# Mutating an antibody Fv against an Amphi-Trp domain protein

A lysine stood out at this site on the Amphi-Trp domain-containing protein. It projected from a β-strand toward both chains of the starting antibody Fv, with a helix to one side and a second strand to the other.

Target: MENVLLKSEEKKSRSDIVAFLKEIAVKIDSGTVKLVQGEQSLELVIPENLTFELKVEEKLKPNRPRKMQLEIELEWSEGEPSESVQLG

Starting Fv: VH: EVQLQQSGAEIVRSGASVKLSCAASGFNINRLLIHWVKQRPEQGLEWIGWIYPGSGKTAYAPKFQGKATMTADTSSNTAYLQLSRLTSEDTAVYFCNGRPAGVMTSDSDYWGQGTTLTVSS VL: DVLMTQTPLSLPVSLGDQASISCRSSQSLDSLIEPTSLEWYLQKPGQSPKLLIYKASNRYSGVPDRFSGSGSGTDFTLKISRVEAEDLGVYYCFQSLVQPYTFGGGTKLEIK

Numbering is sequential along each chain. Antibody residues carry HC (heavy chain) or LC (light chain), and unprefixed residues belong to the target. All structures and effects here were computed from models of the interface, not measured.

The lysine, Lys34, formed a salt bridge with HC Asp107 and lay near the like charge of HC Arg99. LC CDR1 covered the helix from Ala19 to Lys27, HC CDR3 paired with the strand at Ser41 and Glu43, and HC CDR2 reached Val45 and Glu78. Each candidate was made from the best design so far, the incumbent, and compared with it.

## 1. HC Y52K+T105L

HC Tyr52 packed against Val45 and Glu78 and hydrogen-bonded to the latter, while HC Thr105 paired backbones with Ser41. Predicted affinity decreased sharply. No reliable binding mode emerged, so neither new residue's contacts could be read. Lysine might seem a natural partner for Glu78, but it lacks the ring that covered Val45.

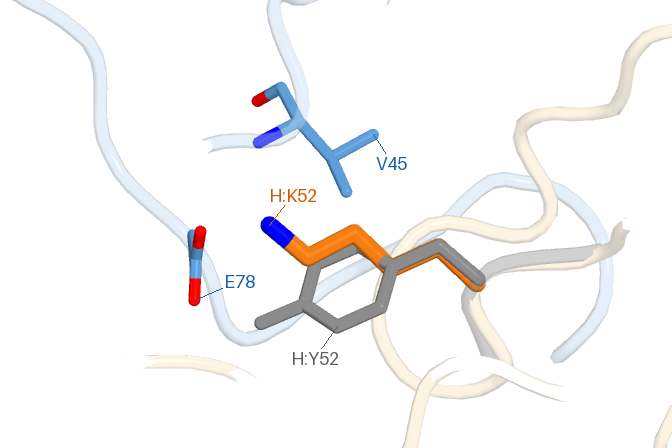
HC Y52K overlaid on the earlier pose near Val45 and Glu78, with the old side chain gray, the new one orange and target residues blue. In every panel, a dashed line is a polar contact in that particular model; the text follows the consensus of the predictions, so the two can differ.

## 2. HC W50Y+M104H

HC Trp50 lay across Gly31, Thr32 and Val45, and HC Met104 nestled among Leu6, Gln40, Ser41 and Leu42. This candidate was a poorer predicted binder. The tyrosine reached only Thr32, and the histidine only Gln40, to which it hydrogen-bonded. Both gave up nonpolar packing, probably more than that bond repaid.

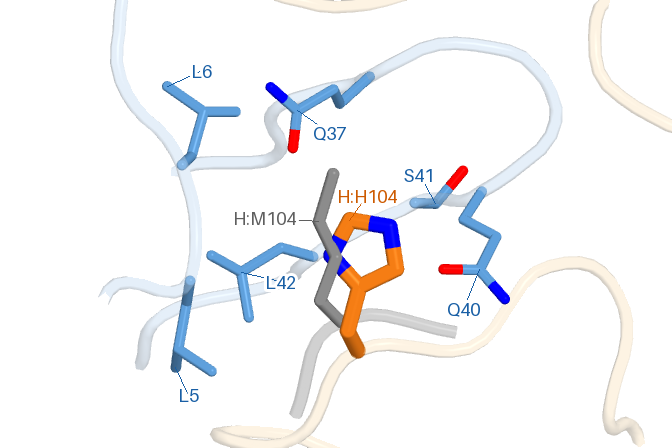
HC M104H beside Leu6, Gln40 and Leu42.

## 3. HC S55N+S106K

HC Ser55 grazed Val45, and HC Ser106 had scant contact with Glu39 and Gln40. Computed binding went up, and the candidate became the incumbent. The asparagine hydrogen-bonded to the Val45 backbone and packed against Pro47, while the lysine reached Gly88. Elsewhere, LC Ser37 bonded to Lys34, and HC Arg99 no longer crowded that lysine. Longer side chains plausibly bridged gaps the serines had left, though the credit could not be divided.

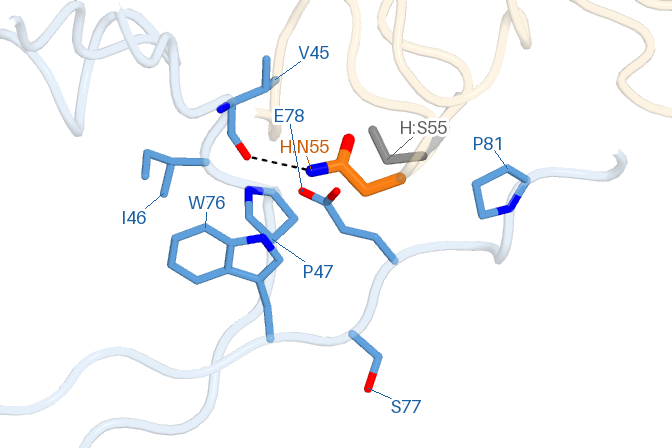
HC S55N near Val45, Ile46 and Pro47.

## 4. HC T105Q + LC I33L

HC Thr105 made its backbone bond to Ser41, and LC Ile33 sat on the helix at Phe20, Glu23 and Ile24. The pair was predicted to be strongly deleterious. Both replacements kept those contacts, and the leucine added Lys27, so the local picture explained little. Farther away, the salt bridge between HC Arg31 and Glu78 broke, and HC Arg99 again approached Lys34.

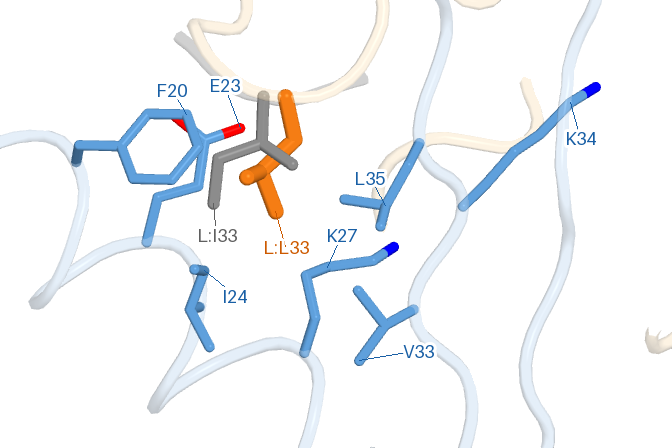
LC I33L against Phe20, Glu23, Ile24 and Lys27.

## 5. HC V103Q + LC I33L

The same helix-facing LC Ile33 was mutated, now with HC Val103, which only brushed Ser41 and Leu42. Predicted affinity decreased. The glutamine stayed peripheral, and the leucine packed as in candidate 4. Again the HC Arg31 bridge was lost and HC Arg99 neared Lys34. That recurrence cast suspicion on the leucine, but it was never tested alone.

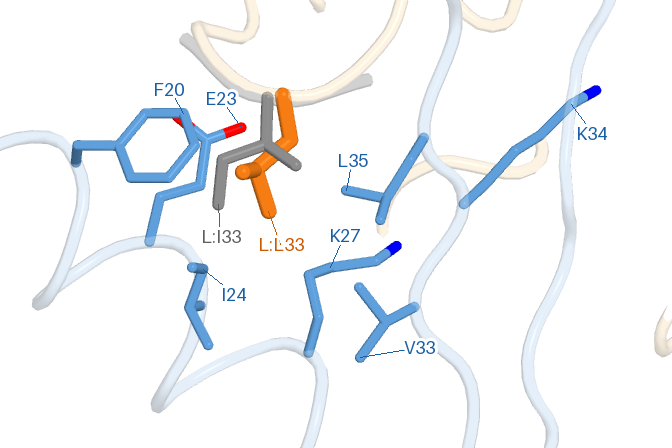
LC I33L with Phe20, Ile24, Lys27 and Lys34.

## 6. HC Y52L+S108F

HC Tyr52 engaged Val45 and Glu78, whereas HC Ser108 hardly reached Gly88. Computed binding fell steeply, and the complex could not be modelled with confidence. Both candidates lacking the tyrosine had ended this way, suggesting that its ring and hydroxyl together anchored the loop, although each carried a second mutation.

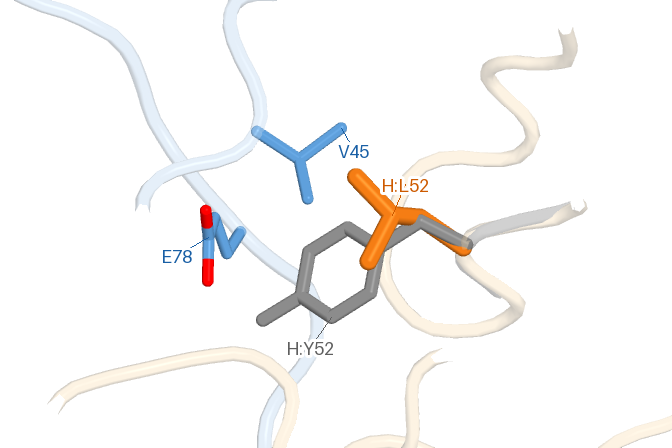
HC Y52L superimposed on the earlier pose beside Val45 and Glu78.

## 7. HC K106S + LC L97W

HC Lys106 rested on Gly88, and LC Leu97 bonded through its backbone to Lys27. The result was a poorer predicted binder. The tryptophan kept that bond and added packing on Glu23 and Lys27, while the restored serine lost Gly88. Hydrogen bonds from LC Ser37 and LC Ser96 to Lys34 disappeared, as did one from LC Lys55 to Ser41. These losses may have outweighed the added surface and a regained salt bridge between HC Asp107 and Lys34.

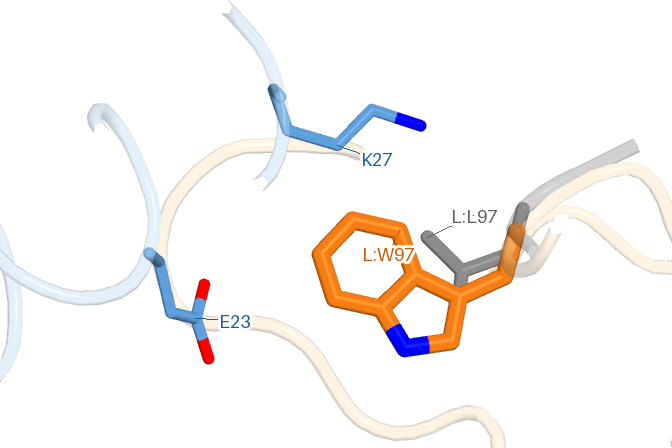
LC L97W next to Glu23 and Lys27.

## 8. LC S31T+L32S

LC Ser31 hydrogen-bonded to Glu23, as did the backbone of LC Leu32, whose side chain covered Ala19. Computed binding went down. The threonine lost its bond to Glu23, and the new serine supplied one but left Ala19 uncovered. In effect a hydrogen bond had moved one position along while hydrophobic contact was lost, a likely source of the decline.

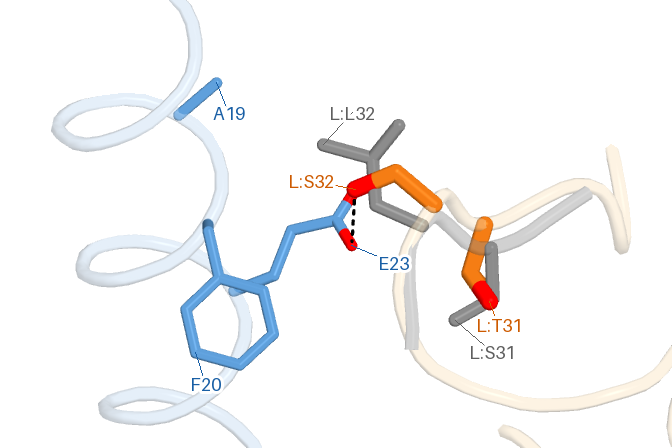
LC S31T+L32S facing Ala19, Phe20 and Glu23.

## 9. HC F27Y+G54S

HC Phe27 packed against Val85 and Gln86, and HC Gly54 shared a backbone hydrogen bond with Gly79. The mutations were predicted to be roughly neutral and were not kept. The tyrosine made no lasting contact, and the serine only skimmed Glu78 and Gly79. Apparently these outlying interactions contributed little.

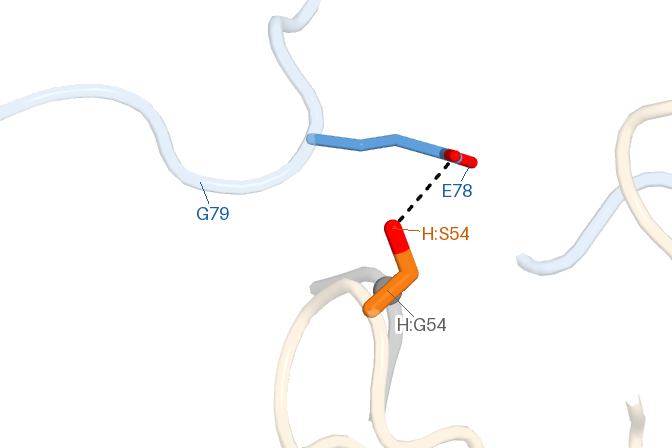
HC G54S near Glu78 and Gly79.

## 10. HC P100S+G102V

HC Pro100 lay at the fringe of Glu43, with which HC Gly102 paired backbones. Predicted affinity dropped markedly. The pose shifted, and the backbone bonds moved one residue along, with HC Ala101 now meeting Glu43 and HC Met104 meeting Ser41. The serine made no stable contact, and the valine just brushed Leu42. Replacing both a rigid proline and a flexible glycine probably reshaped the loop.

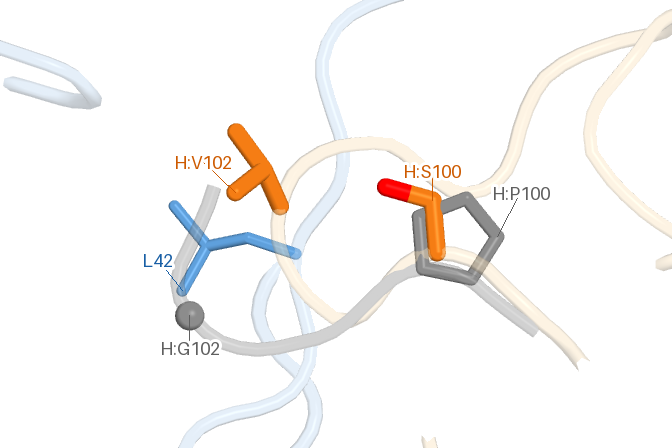
HC P100S+G102V near Leu42, with the old binder overlaid on the new pose.

## 11. HC N55Q+P100S

HC Asn55 bonded to the Val45 backbone and touched Pro47, while HC Pro100 barely met Glu43. This combination was predicted to be deleterious. The glutamine retained those contacts and even added a hydrogen bond to Glu78, and the serine stayed marginal. However, HC Arg31 lost its bridge to Glu78, and HC Arg99 closed on Lys34. Losing the proline may have loosened HC CDR3, but the contacts did not settle the cause.

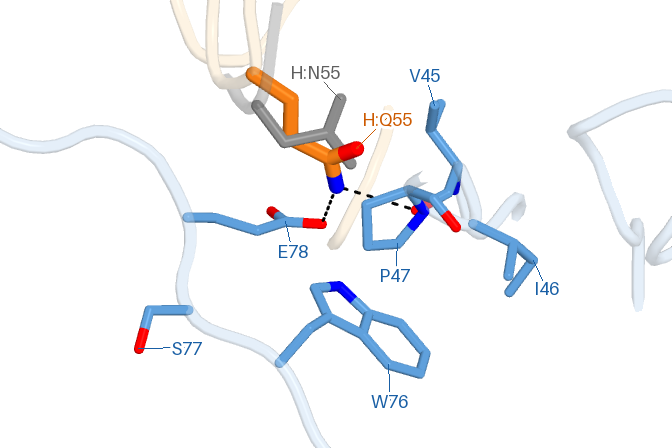
HC N55Q among Val45, Pro47 and Glu78.

## 12. HC N28K+M104T

HC Asn28 touched Pro81 and hydrogen-bonded to Ser82. HC Met104 spanned Leu6, Gln37 and Gln40 through Leu42. Predicted affinity decreased with this pair. The lysine found no consistent partner, and the threonine managed only Gln40 and a bond to the Leu5 backbone. As with histidine, a polar replacement lost both leucines, suggesting that this hollow suited a long, nonpolar side chain.

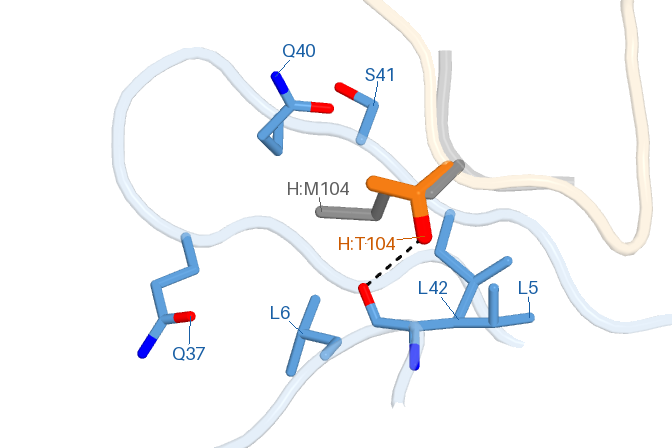
HC M104T beside Leu5, Leu6, Gln40 and Leu42.

## 13. HC G26K+R31G

HC Gly26 grazed Gln86. HC Arg31 formed a salt bridge with Glu78, bonded to the Gly79 backbone and packed on Pro81. Computed binding declined. Neither replacement held on to the target, and the pose shifted, costing LC hydrogen bonds to Lys34 and Ser41. The arginine may have steadied this incumbent's orientation.

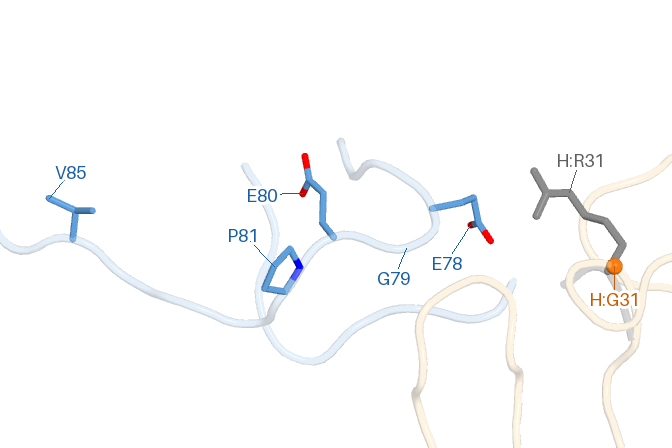
HC R31G near Glu78, Gly79 and Pro81.

## 14. HC G102W + LC S96G

HC Gly102 paired with the Glu43 backbone, and LC Ser96 hydrogen-bonded to Lys34. The candidate was a much poorer predicted binder. The tryptophan preserved the pairing and reached Leu44, Trp76 and Glu78, but the pose shifted and HC CDR2 lost its bonds to the Val45 and Gly79 backbones. The new glycine let go of Lys34. Like valine earlier, tryptophan may have been too bulky for the original fit.

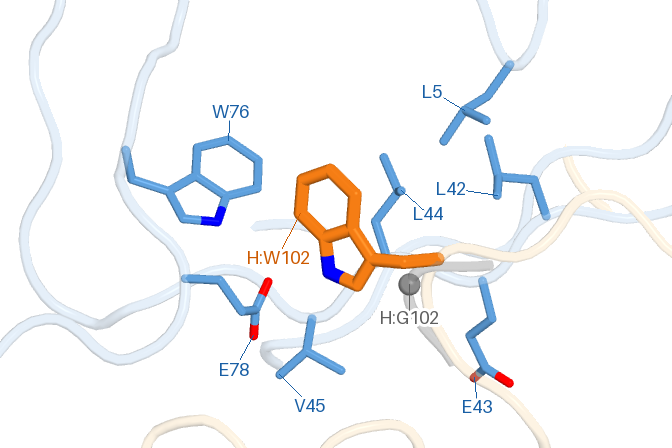
HC G102W among Glu43, Leu44, Trp76 and Glu78.

## 15. HC G54P+K57Q

HC Gly54 bonded to the Gly79 backbone, while HC Lys57 packed on Val45 and formed a salt bridge with Glu48. The pair was predicted to be beneficial, and this candidate took over as the incumbent. The glutamine hydrogen-bonded to the Ile46 backbone, and the proline only skimmed Gly79. Both the Glu48 and Glu78 bridges were gone, along with the HC Asn55 contacts to Val45 and Pro47, so a simple tally did not explain the gain. Perhaps proline stiffened the loop while glutamine secured it.

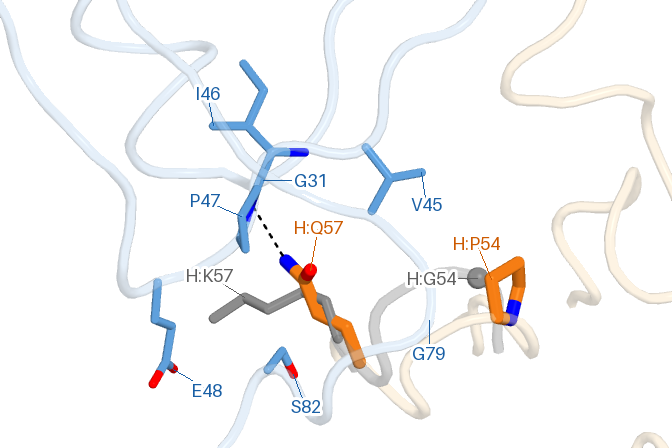
HC G54P+K57Q near Val45, Ile46, Glu48 and Gly79.

## 16. HC W50S + LC P35D

HC Trp50 covered Gly31, Thr32 and Val45, and LC Pro35 lay against Lys34 and Val36. Computed binding went down. The serine lost touch with the target, and the aspartate kept only Val36, forming no salt bridge with Lys34. Neighboring LC Glu34 also lost its bond to the Lys34 backbone. As with tyrosine, a smaller residue apparently could not replace the broad indole.

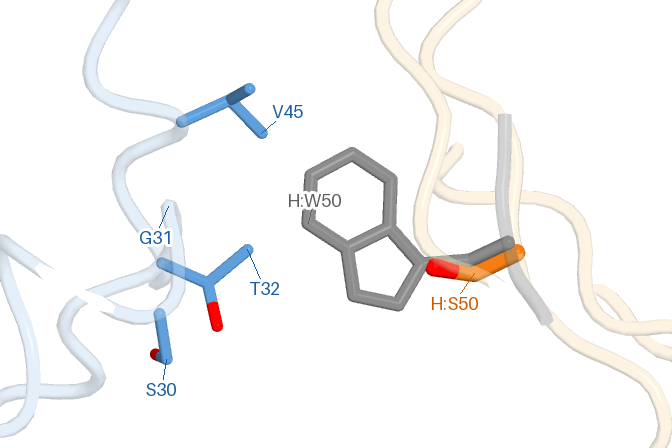
HC W50S opposite Gly31, Thr32 and Val45.

## 17. HC N55S+Q57K

HC Asn55 now only brushed Pro47 and Gly79, and HC Gln57 bonded to the Ile46 backbone. Restoring the starting residues decreased predicted affinity. The serine made no sustained contact, and the lysine packed on Val45 without recovering the Glu48 bridge. With HC Pro54 still present, the result implied that at least one amide mattered, plausibly the glutamine with its backbone bond.

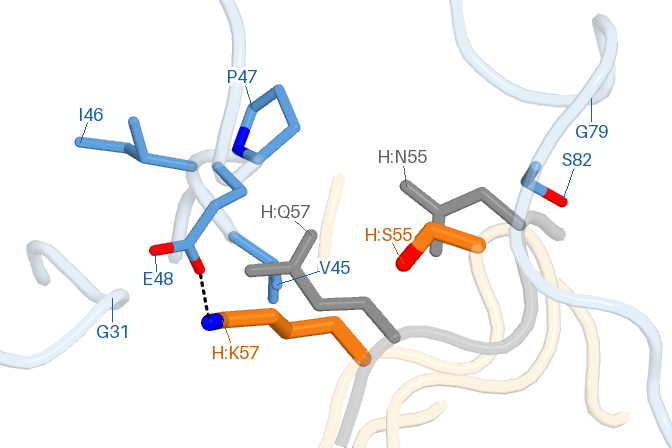
HC N55S+Q57K near Val45, Ile46 and Pro47.

## 18. HC A101N + LC Q99T

HC Ala101 made slight contact with Glu43, and LC Gln99 hydrogen-bonded to the Ser30 backbone. Together the mutations were predicted to be severely deleterious. The shorter threonine lost that bond, and the asparagine gained little. HC Gly102 no longer paired with Glu43, and HC Met104 lost Gln37 and Gln40, so the asparagine may have pushed HC CDR3 off the strand.

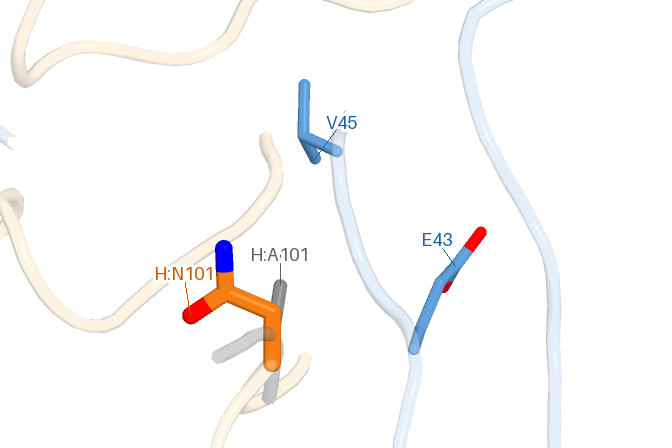
HC A101N beside Glu43 and Val45.

## The resulting design

Candidate 15 was the best overall, carrying HC G54P+S55N+K57Q+S106K with an unchanged LC. It was a far better predicted binder than the start, although confidence in its modelled interface was only moderate.

Final Fv: VH: EVQLQQSGAEIVRSGASVKLSCAASGFNINRLLIHWVKQRPEQGLEWIGWIYPPNGQTAYAPKFQGKATMTADTSSNTAYLQLSRLTSEDTAVYFCNGRPAGVMTKDSDYWGQGTTLTVSS VL: DVLMTQTPLSLPVSLGDQASISCRSSQSLDSLIEPTSLEWYLQKPGQSPKLLIYKASNRYSGVPDRFSGSGSGTDFTLKISRVEAEDLGVYYCFQSLVQPYTFGGGTKLEIK

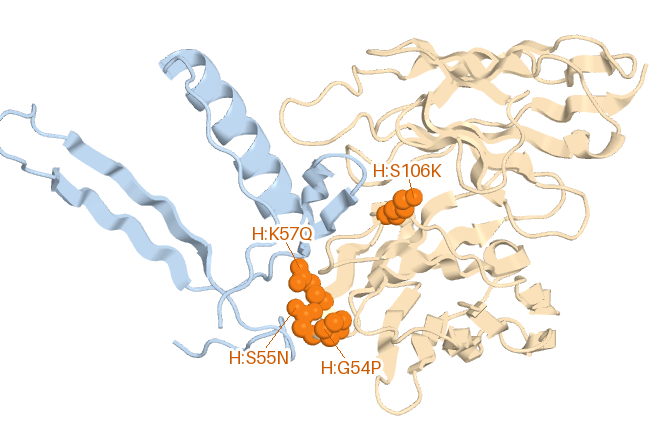
The final complex, with the target pale blue, the binder pale orange and side chains that differ from the start as orange spheres.

## What the predictions favored

Because mutations came in pairs, preferences at single positions remained inferences. The predictions favored backbone pairing with Ser41 and Glu43 through HC Thr105 and HC Gly102, with a long nonpolar side chain, HC Met104, against Leu6 and Leu42. Around Val45 they favored the aromatics HC Trp50 and HC Tyr52, plus an amide, HC Gln57, reaching the Ile46 backbone.

The helix suited hydrophobic LC Leu32 and LC Ile33, with LC Ser31 bonding to Glu23, LC Glu34 countering Lys27 and LC Gln99 reaching the Ser30 backbone. Lys34 suited small hydrogen-bonding partners, LC Ser37 and LC Ser96, with HC Arg99 kept at a distance.

The changes to avoid were shrinking the aromatics, making the hydrophobic contacts polar, and disturbing HC Pro100 through HC Gly102. Extra contacts from a larger side chain did not raise predicted affinity when bonds elsewhere in the interface were lost.